# Substitutions in an antibody Fv against an MSMEG_0570 family protein

The binder covered the end of one target helix, the loop after it and the start of the next helix, along with a nearby strand and both ends of the chain. The target was an MSMEG_0570 family nitrogen starvation response protein from Gammaproteobacteria, possibly a single domain of it. All structures and binding outcomes here were computed predictions, and none was measured in an assay.

Target: MPSVNFTVKWPNGEQIQYYSPSTVIYKYLSMGQCYPSTQFLHQVENGLYAASERIRACYGFACSSAMDNLAMIKHQARLFELSPEDQITVIEMTNK

Starting Fv: VH: QITLKESGPTLVKPTQTLTLTCTVSGFSLPRYIDHWIRQPPGKALEWLGVINYRDDTRYNAAFMSRLTITKDNSKNQVVLTMNNMDPVDTATYYCARDVDDRAYLPYWGQGTLVTVSS VL: DIQMTQSPSSLSASVGDRVTITCKASQDIENYLAWYQQKPGKAPKLLIYDATSRATGVPDRFSGSGYGTDFTFTISSLQPEDIATYFCQQSYVSPWTFGQGTKLEIK

Computed backbone of the complex, before any changes:
């Protein structure tokens, strides 16, 4: 099954790679796109939920990997104490 | 590096319960999904069901009334139980493993032929 | 359930020939398609995943293409060791389903 590694540049300059188990994430994130933090968090959450449901269609159970990555993204956002206007960039998206 | 091997009876009488064991050895990956698949002689492969590292299961609806997949982690084994066997269930039974939700099967056991006859 | 229909059901070719096998899904499966080789008495061996990606250790003469419902598997230059049955398999939705196979023989 096609999966996607996507790399996020956080406002502090940190670059962290995350994982989506489905290419459906491309409907929610675009390579090279810069987002306000609130928009990014909303779109990445919807994207990873959609990816988890894609896995449920494949196997009959949800993808823990998709939910783990969403949890990591939310945790990073809390650690960085982002303002709604802070910019988050998707600097790379590669099929796996 | 991962090796799977099916074991169990090769001859079963109609109405009996089949129990097959898949023993997994070698390097273990954390997010594996184990599949049972069978191949009747001269016919296409039939997917039976799965169990993952978290004990979630899913069965093919055509078999789910008589099919159970379980694990014995102390022996690194995945167990197929299929009730009420019939001669049409004669097939080679395979276990296979995929990892990281990739939805393809790079690792297969050698298979075991199970014949169901009087 | 998604039906996978292969063509042809059998094929005879000479060493060095280009071989093409097709697989049609009864509905859109995106690129959730794999190709397997199965030699007599052996388990299937994964050749192609995600419709186009070659599995580790698989020779360059094997390739796959397609997206959606129509998929093609190609052996660019047939070798004697390629005698086998070839299957496609969809993993878009459970239950996973396999094509009926294409038996490849060497002339």
């Amino acid at each position: 099954m096609p999966s996607v590694n996507f790399t996020v540049k956080w406002p502090n300059g940190e670059q962290i790679q995350y994982y989506s188990p489905s290419t459906v994430i491309y409907k929610y994130l675009s390579m090279g796109q810069c987002y306000p933090s609130t928009q990014f968090l909303h779109q990445v959450e919807n994207g990873l939920y959609a990816a988890s449901e894609r896995i449920r269609a494949c196997y009959g159970f949800a993808c823990s990997s998709a939910m783990d990555n969403l949890a990591m993204i939310k945790h990073q956002a809390r650690l960085f104490e982002l303002s709604p206007e802070d910019q988050i960039t998707v600097i790379e998206m590669t099929n796996k | 590096q991962i090796t799977l091997k099916e074991s169990g009876p090769t001859l079963v009488k109609p109405t009996q319960t089949l129990t097959l064991t898949c023993t997994v050895s070698g390097f273990s990956l954390p997010r594996y999904i184990d599949h049972w698949i069978r191949q009747p002689p001269g016919k296409a492969l039939e997917w039976l069901g799965v169990i993952n590292y978290r004990d979630d299961t899913r069965y093919n609806a055509a078999f789910m009334s008589r099919l159970t997949i379980t694990k014995d982690n102390s022996k690194n084994q995945v167990v197929l139980t299929m009730n009420n066997m019939d001669p049409v269930d004669t097939a080679t039974y395979y276990c296979a493993r995929d990892v990281d939700d990739r939805a393809y099967l790079p690792y297969w056991g050698q298979g075991t032929l199970v014949t169901v006859s009087s | 359930d998604i039906q996978m229909t292969q063509s042809p059901s059998s094929l005879s070719a000479s060493v060095g020939d280009r071989v093409t096998i097709t697989c049609k899904a009864s509905q859109d499966i995106e690129n959730y398609l794999a190709w397997y080789q199965q030699k007599p008495g052996k388990a299937p061996k994964l050749l192609i995943y995600d419709a186009t990606s070659r599995a580790t250790g698989v020779p360059d003469r094997f390739s796959g293409s397609g997206y959606g419902t129509d998929f093609t598997f190609t052996i660019s230059s047939l070798q004697p060791e390629d005698i086998a049955t070839y299957f496609c398999q969809q993993s878009y939705v459970s239950p996973w389903t396999f094509g009926q196979g294409t038996k490849l023989e060497i002339k």

Binder residues carry H: or L: for the heavy or light chain, target residues have no prefix, and numbering is sequential along each chain. Each mutant was made from the incumbent, the best design up to that point, and compared with it.

## H:Thr57Lys and H:Asp101Phe

H:Thr57 in CDR-H2 grazed target Phe61, and H:Asp101 in CDR-H3 lay against Ile55. With both substitutions in place, the binder was predicted to outperform the starting design, and it became the incumbent.

H:Lys57 remained peripheral, while H:Phe101 nestled among Pro21, Ile55, Tyr59 and Cys63. L:Tyr92 gained a hydrogen bond to Arg54, and the H:Asp100 backbone lost one to Tyr19. An aromatic ring probably suited this nonpolar patch better than a carboxylate, although neither substitution was tested alone.

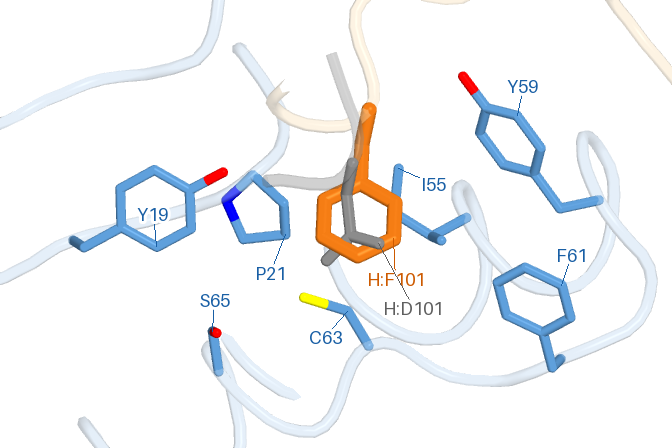
H:Asp101Phe, with the old side chain gray, the new one orange, and target Tyr19, Pro21, Ile55, Tyr59, Phe61 and Cys63 blue. Here and below, any dashes link polar atoms that lie close in one sampled model; a bond that most other predictions lack is treated as absent in the text.

## H:Asp98Phe and L:Tyr32Arg

H:Asp98 in CDR-H3 touched Tyr59 and hydrogen-bonded to it. L:Tyr32 in CDR-L1 contacted Met1, Arg54 and Cys58, with a hydrogen bond to Arg54. Predicted affinity was flagged as sharply down, and the incumbent stayed.

The mutant could not be placed reliably on the target, so its contacts were unknown. Phenylalanine may have deprived Tyr59 of a polar partner, and arginine may have repelled Arg54, but the effects could not be separated.

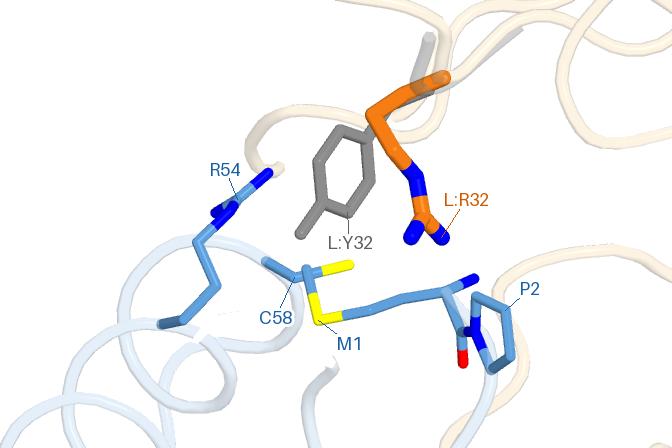
L:Tyr32Arg with target Met1, Pro2, Arg54 and Cys58.

## H:Asn52Asp

H:Asn52 in CDR-H2 rested on Phe61. After the substitution, the modelled complex stayed about as stable as before, and the incumbent was kept.

Aspartate held the same contact, though H:Ile33 lost touch with Phe61. Similar size apparently mattered more than the added charge.

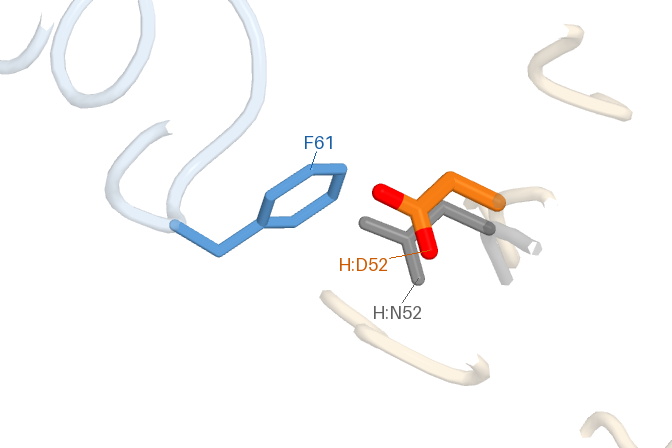
H:Asn52Asp beside target Phe61.

## H:Asp56Met and H:Ala103Val

H:Asp56 in CDR-H2 leaned on Phe61, and H:Ala103 in CDR-H3 hydrogen-bonded to Tyr59 through its backbone. The point to note was that this pair left the predicted interaction essentially alone, so neither was carried forward.

H:Met56 still met Phe61. H:Val103 kept the backbone bond and added packing against Met1, Cys58 and Tyr59, while L:Ser94 lost its backbone bond to Cys58. Gains and losses may have cancelled.

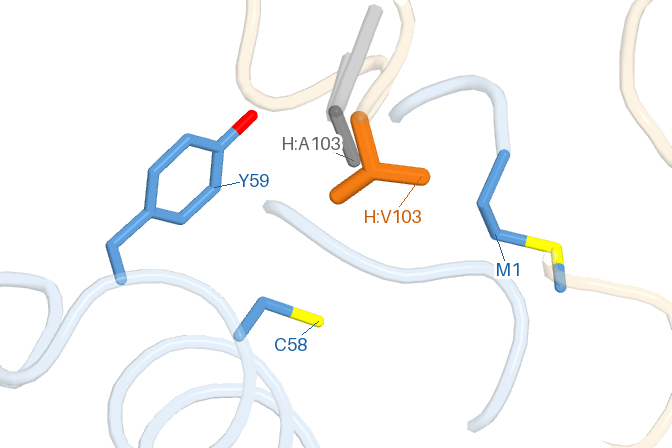
H:Ala103Val with target Met1, Cys58 and Tyr59.

## H:Lys57Met

H:Lys57 in CDR-H2 only brushed Phe61. The prediction for H:Lys57Met: no real change in binding, and no new incumbent.

Methionine was just as marginal, suggesting that this position contributed little directly. Small contact shifts in the light chain brought no evident net benefit.

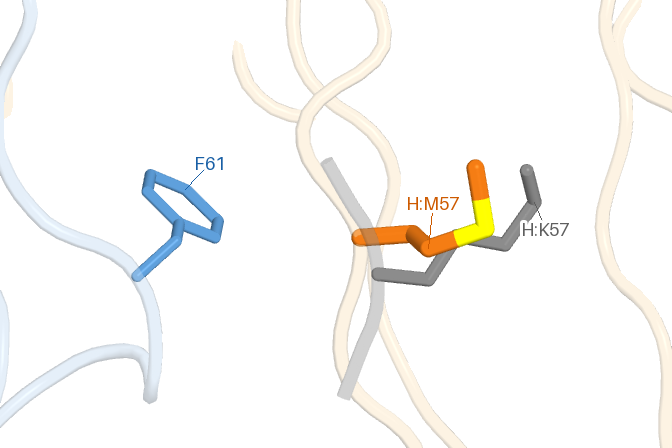
H:Lys57Met near target Phe61.

## L:Ser94Ala

L:Ser94 in CDR-L3 formed main-chain hydrogen bonds with the backbones of Ala57 and Cys58, at the helix end. With alanine in place, the binder was predicted to roughly match the incumbent, which was retained.

The bonds survived, so the serine hydroxyl appeared dispensable.

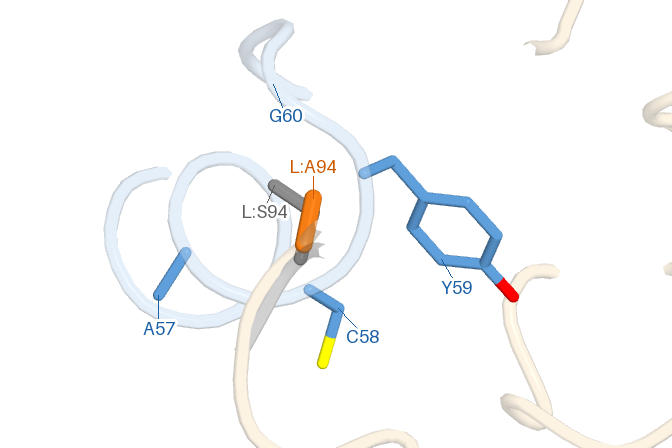
L:Ser94Ala with target Ala57, Cys58, Tyr59 and Gly60.

## H:Asp100Ile

H:Asp100 in CDR-H3 skimmed Ser3 and Tyr19. Predicted affinity read about flat, and the substitution was set aside.

Isoleucine found no lasting partner. H:Arg31 lost its contact with Tyr19, and L:Ser94 its backbone bond to Cys58. The hydrophobic side chain probably had little surface to bury at this edge.

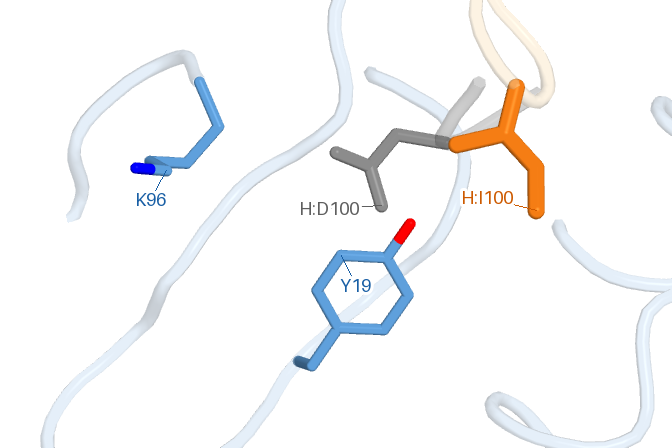
H:Asp100Ile with target Tyr19 and Lys96.

## H:Arg54Gly and H:Arg102Tyr

H:Arg54 in CDR-H2 touched and hydrogen-bonded to Ser64. H:Arg102 in CDR-H3 contacted Pro2 and shared a backbone bond with Met1. With both arginines replaced, the modelled complex held about as well as before, and the incumbent stood.

H:Gly54 had no persistent contact. H:Tyr102 kept the Met1 bond, lay against Pro2 and Lys96, and bonded to the Lys96 backbone. Either the arginines mattered little, or the tyrosine offset what the glycine gave up.

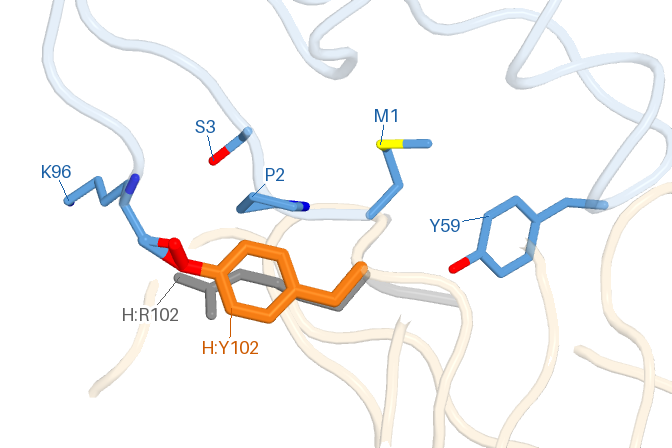
H:Arg102Tyr with target Met1, Pro2, Ser3, Tyr59 and Lys96.

## L:Tyr92Trp

L:Tyr92 in CDR-L3 lay along target Arg54, hydrogen-bonding to it through both backbone and side chain. The main observation was that tryptophan left the computed interaction much as it was, and it was not adopted.

The packing and backbone bond persisted without the side-chain bond, which therefore seemed to add little. L:Trp96 gained a contact with Cys58 as L:Tyr32 lost one.

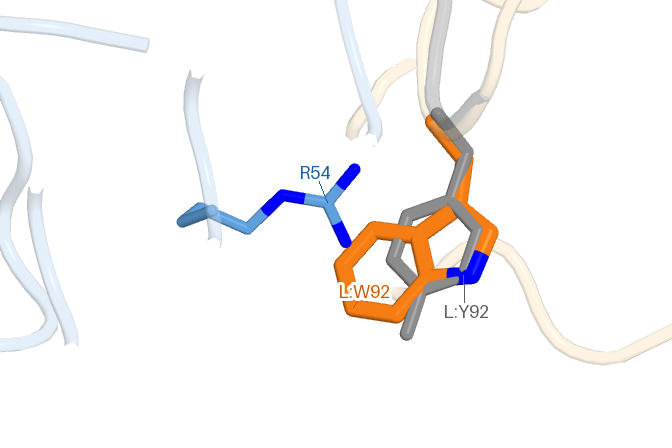
L:Tyr92Trp beside target Arg54.

## L:Ser94Phe

L:Ser94 held Ala57 and Cys58 backbone to backbone. The computed result for phenylalanine here: a comparable binder, so serine stayed.

The bonds remained, and the ring reached Cys58, Tyr59 and Gly60. H:Arg58 traded its Tyr59 contact for a hydrogen bond to the Gly60 backbone. Since serine, alanine and phenylalanine ranked alike, this position probably worked mainly through its main chain.

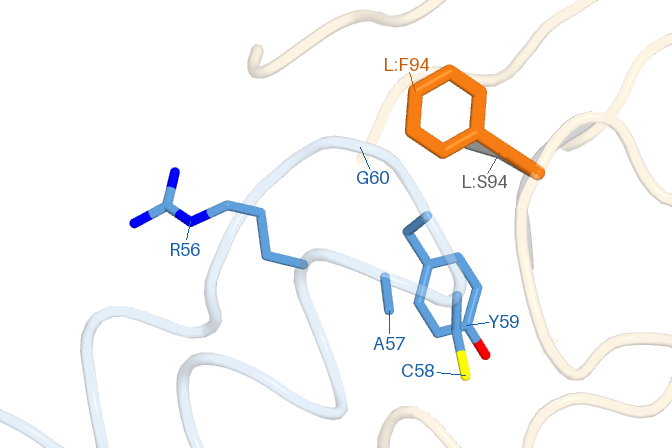
L:Ser94Phe with target Arg56, Ala57, Cys58, Tyr59 and Gly60.

## H:Asp100Ala

H:Asp100 made only glancing contact with Ser3 and Tyr19. With alanine in place, the mutant was predicted to perform about as well as the incumbent and did not replace it.

Alanine just reached Tyr19, and H:Phe101 picked up a Phe61 contact while H:Ile33 lost one. As with isoleucine, the carboxylate seemed unnecessary.

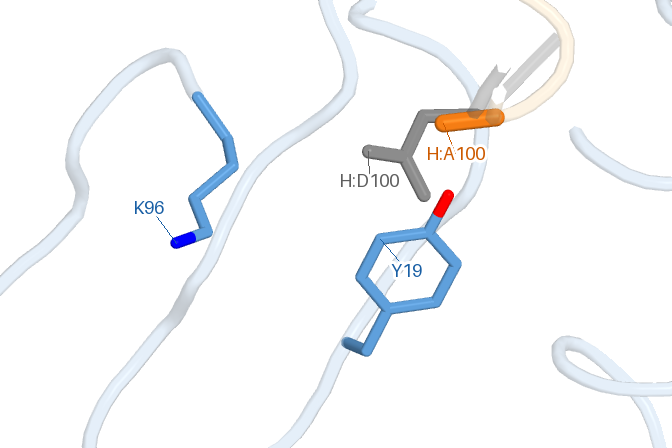
H:Asp100Ala with target Tyr19 and Lys96.

## H:Arg102Val

H:Arg102 sat against Pro2 and bonded to Met1 through the main chain. The affinity prediction came back essentially flat, and arginine was kept.

Valine preserved the bond but lost Pro2, implying that neither length nor positive charge was needed here.

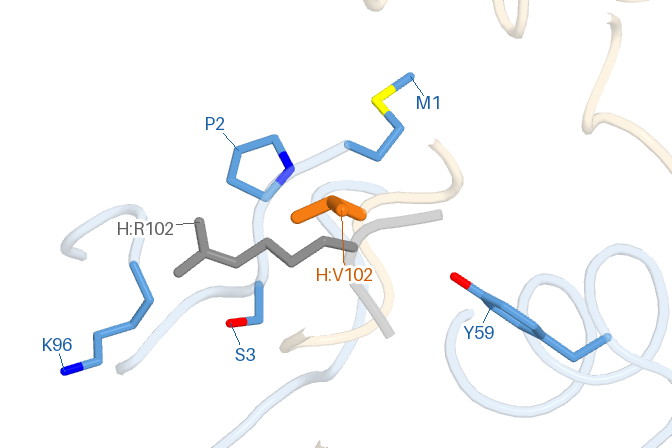
H:Arg102Val with target Met1, Pro2, Ser3, Tyr59 and Lys96.

## H:Asn52Tyr

H:Asn52 contacted only Phe61, in the loop between the target helices. Owing to H:Asn52Tyr, the modelled complex strengthened, and this mutant became the incumbent.

Tyrosine kept Phe61 and extended to Ser65, touching it and forming a hydrogen bond. H:Arg54 also reached Ser65, and H:Asp56 gained hydrogen bonds to the side chain and backbone of Ser64. H:Ile33 lost Phe61, H:Arg58 lost Tyr59, and H:Arg102 lost its Met1 bond. A long ring with a polar tip probably bridged the nonpolar loop and the serines beyond it, a span too great for asparagine or aspartate.

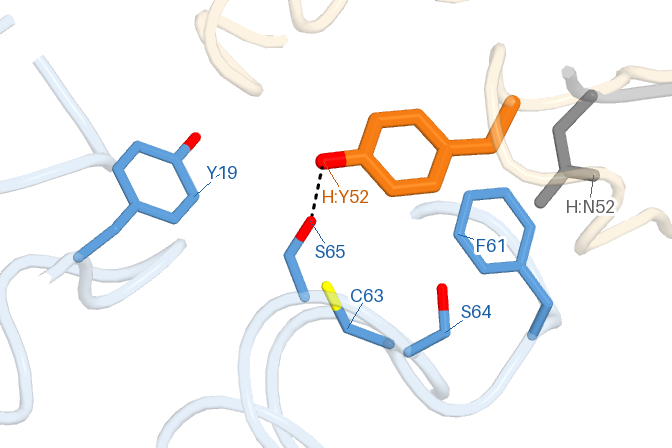
H:Asn52Tyr with target Tyr19, Phe61, Cys63, Ser64 and Ser65.

## H:Arg58Gly

H:Arg58 in CDR-H2 rested against Gly60. The thing to know about H:Arg58Gly was that it strengthened the predicted interaction, making this mutant the incumbent.

Glycine scarcely reached Tyr59, Gly60 and Phe61. H:Tyr52 gained a contact with Cys63, and L:Ser94 lost one with Tyr59. These contacts did not clearly explain the gain, though removing a bulky side chain may have let the target loop settle against CDR-H2.

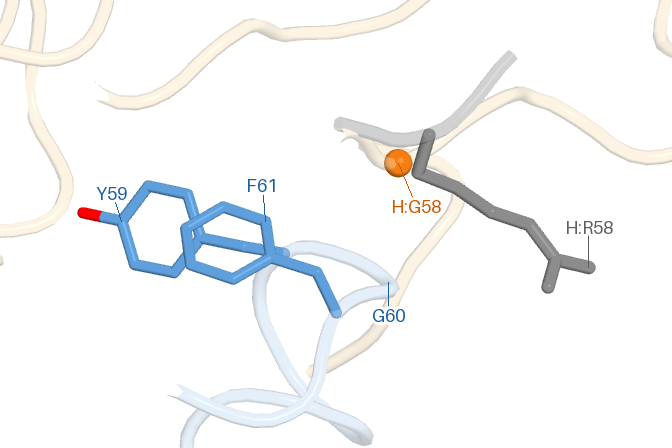
H:Arg58Gly with target Tyr59, Gly60 and Phe61.

## H:Tyr52Asn and H:Gly58Met

H:Tyr52 spanned Phe61, Cys63 and Ser65, with a hydrogen bond to Ser65, while H:Gly58 lay at the fringe of Tyr59, Gly60 and Phe61. The prediction for the pair: a far worse binder, which was dropped.

Asparagine retained only Phe61, and methionine pressed on Tyr59 and Gly60. H:Val50 lost Tyr59, and H:Arg54 lost Ser65 and Asp68. New contacts from H:Arg31, H:Ile33 and H:Tyr53 evidently did not compensate. Shorter reach at position 52 and renewed bulk at 58 may both have contributed.

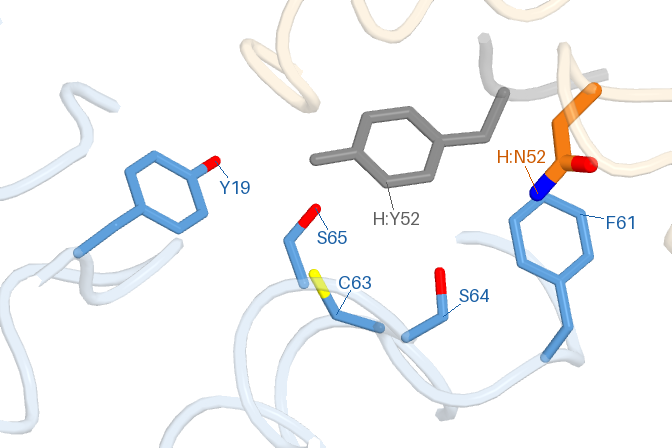
H:Tyr52Asn with target Tyr19, Phe61, Cys63, Ser64 and Ser65.

## L:Ser91Ala

L:Ser91 in CDR-L3 made faint contact with Cys58. With alanine in place, the binder came out about level in predicted binding, and the incumbent remained.

Alanine merely grazed target Arg54 and Cys58, consistent with a minor role for this position.

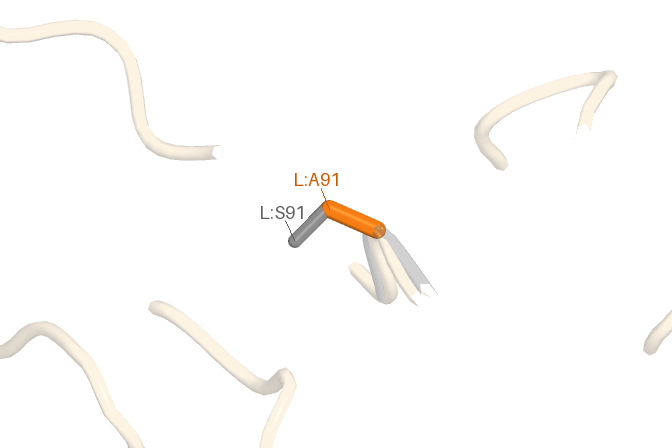
L:Ser91Ala, with no target residue near enough to be drawn.

## H:Asp56Met

H:Asp56 now touched Phe61 and Ser64 and hydrogen-bonded to the side chain and backbone of Ser64. Predicted affinity was flagged as steeply down, and aspartate was retained.

Methionine contacted Phe61, Cys63 and Ser64 without those bonds. H:Tyr52 lost its packing against Cys63 and Ser65, and H:Arg54 lost Ser65. The same substitution had been tolerated alongside H:Ala103Val, before the Ser64 bonds appeared with H:Tyr52. The aspartate had therefore probably become important as part of that polar network, although earlier compensation by the valine could not be excluded.

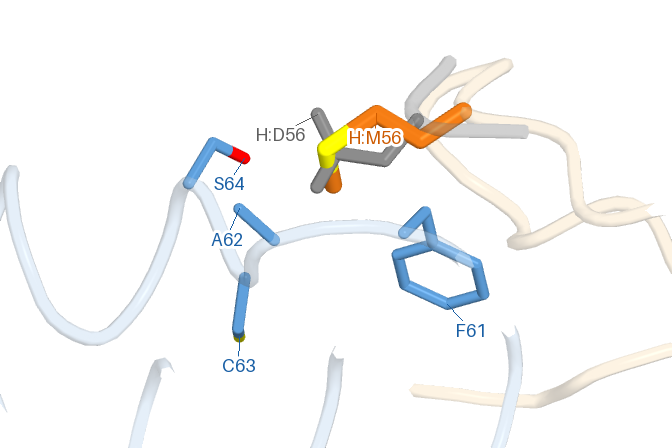
H:Asp56Met with target Phe61, Ala62, Cys63 and Ser64.

## L:Tyr32Phe

L:Tyr32 lay against Met1 and hydrogen-bonded to its backbone. On removal of the hydroxyl, the modelled complex stayed about as strong, and the incumbent was unchanged.

Phenylalanine kept the Met1 packing, suggesting that the ring sufficed.

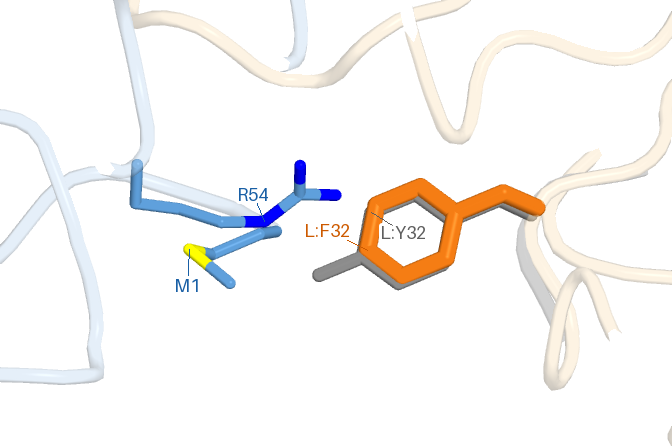
L:Tyr32Phe with target Met1 and Arg54.

## The best-ranked design

The last incumbent carried H:Asn52Tyr, H:Thr57Lys, H:Arg58Gly and H:Asp101Phe, with the light chain unchanged. It ranked far above the start in predicted binding, and its interface was modelled with confidence.

Final Fv: VH: QITLKESGPTLVKPTQTLTLTCTVSGFSLPRYIDHWIRQPPGKALEWLGVIYYRDDKGYNAAFMSRLTITKDNSKNQVVLTMNNMDPVDTATYYCARDVDFRAYLPYWGQGTLVTVSS VL: DIQMTQSPSSLSASVGDRVTITCKASQDIENYLAWYQQKPGKAPKLLIYDATSRATGVPDRFSGSGYGTDFTFTISSLQPEDIATYFCQQSYVSPWTFGQGTKLEIK

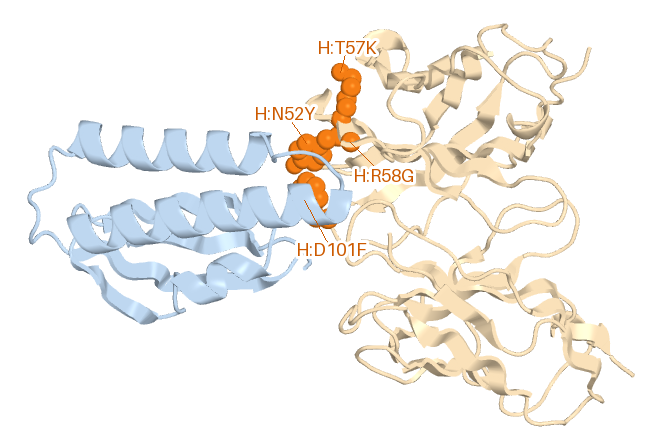
The whole final complex, with the target pale blue, the binder pale orange and the side chains that differ from the start as orange spheres.

## What the predictions favored

The modelled interface centered on target Tyr59 and Phe61. H:Ile33, H:His35, H:Val50 and L:Trp96 surrounded Tyr59, while H:Asp98 and the H:Ala103 backbone hydrogen-bonded to it. The predictions favored an aromatic ring at H:101 for the adjoining nonpolar patch, though that substitution was never isolated. In CDR-H2 they favored tyrosine at H:52 to reach from Phe61 to Ser65, aspartate at H:56 to bond with Ser64 in that setting, and glycine at H:58 beside the target loop.

The light chain held the helix end largely through the backbones of L:92 and L:94, where the side chains tried ranked alike, and either tyrosine or phenylalanine served at L:32. Substitutions tested singly at H:57, H:100, H:102 and L:91 made little predicted difference, and added contacts alone did not ensure improvement.

The predictions argued against methionine at H:56 once the Ser64 bonds had formed, against shortening H:52 while restoring bulk at H:58, and against combining phenylalanine at H:98 with arginine at L:32.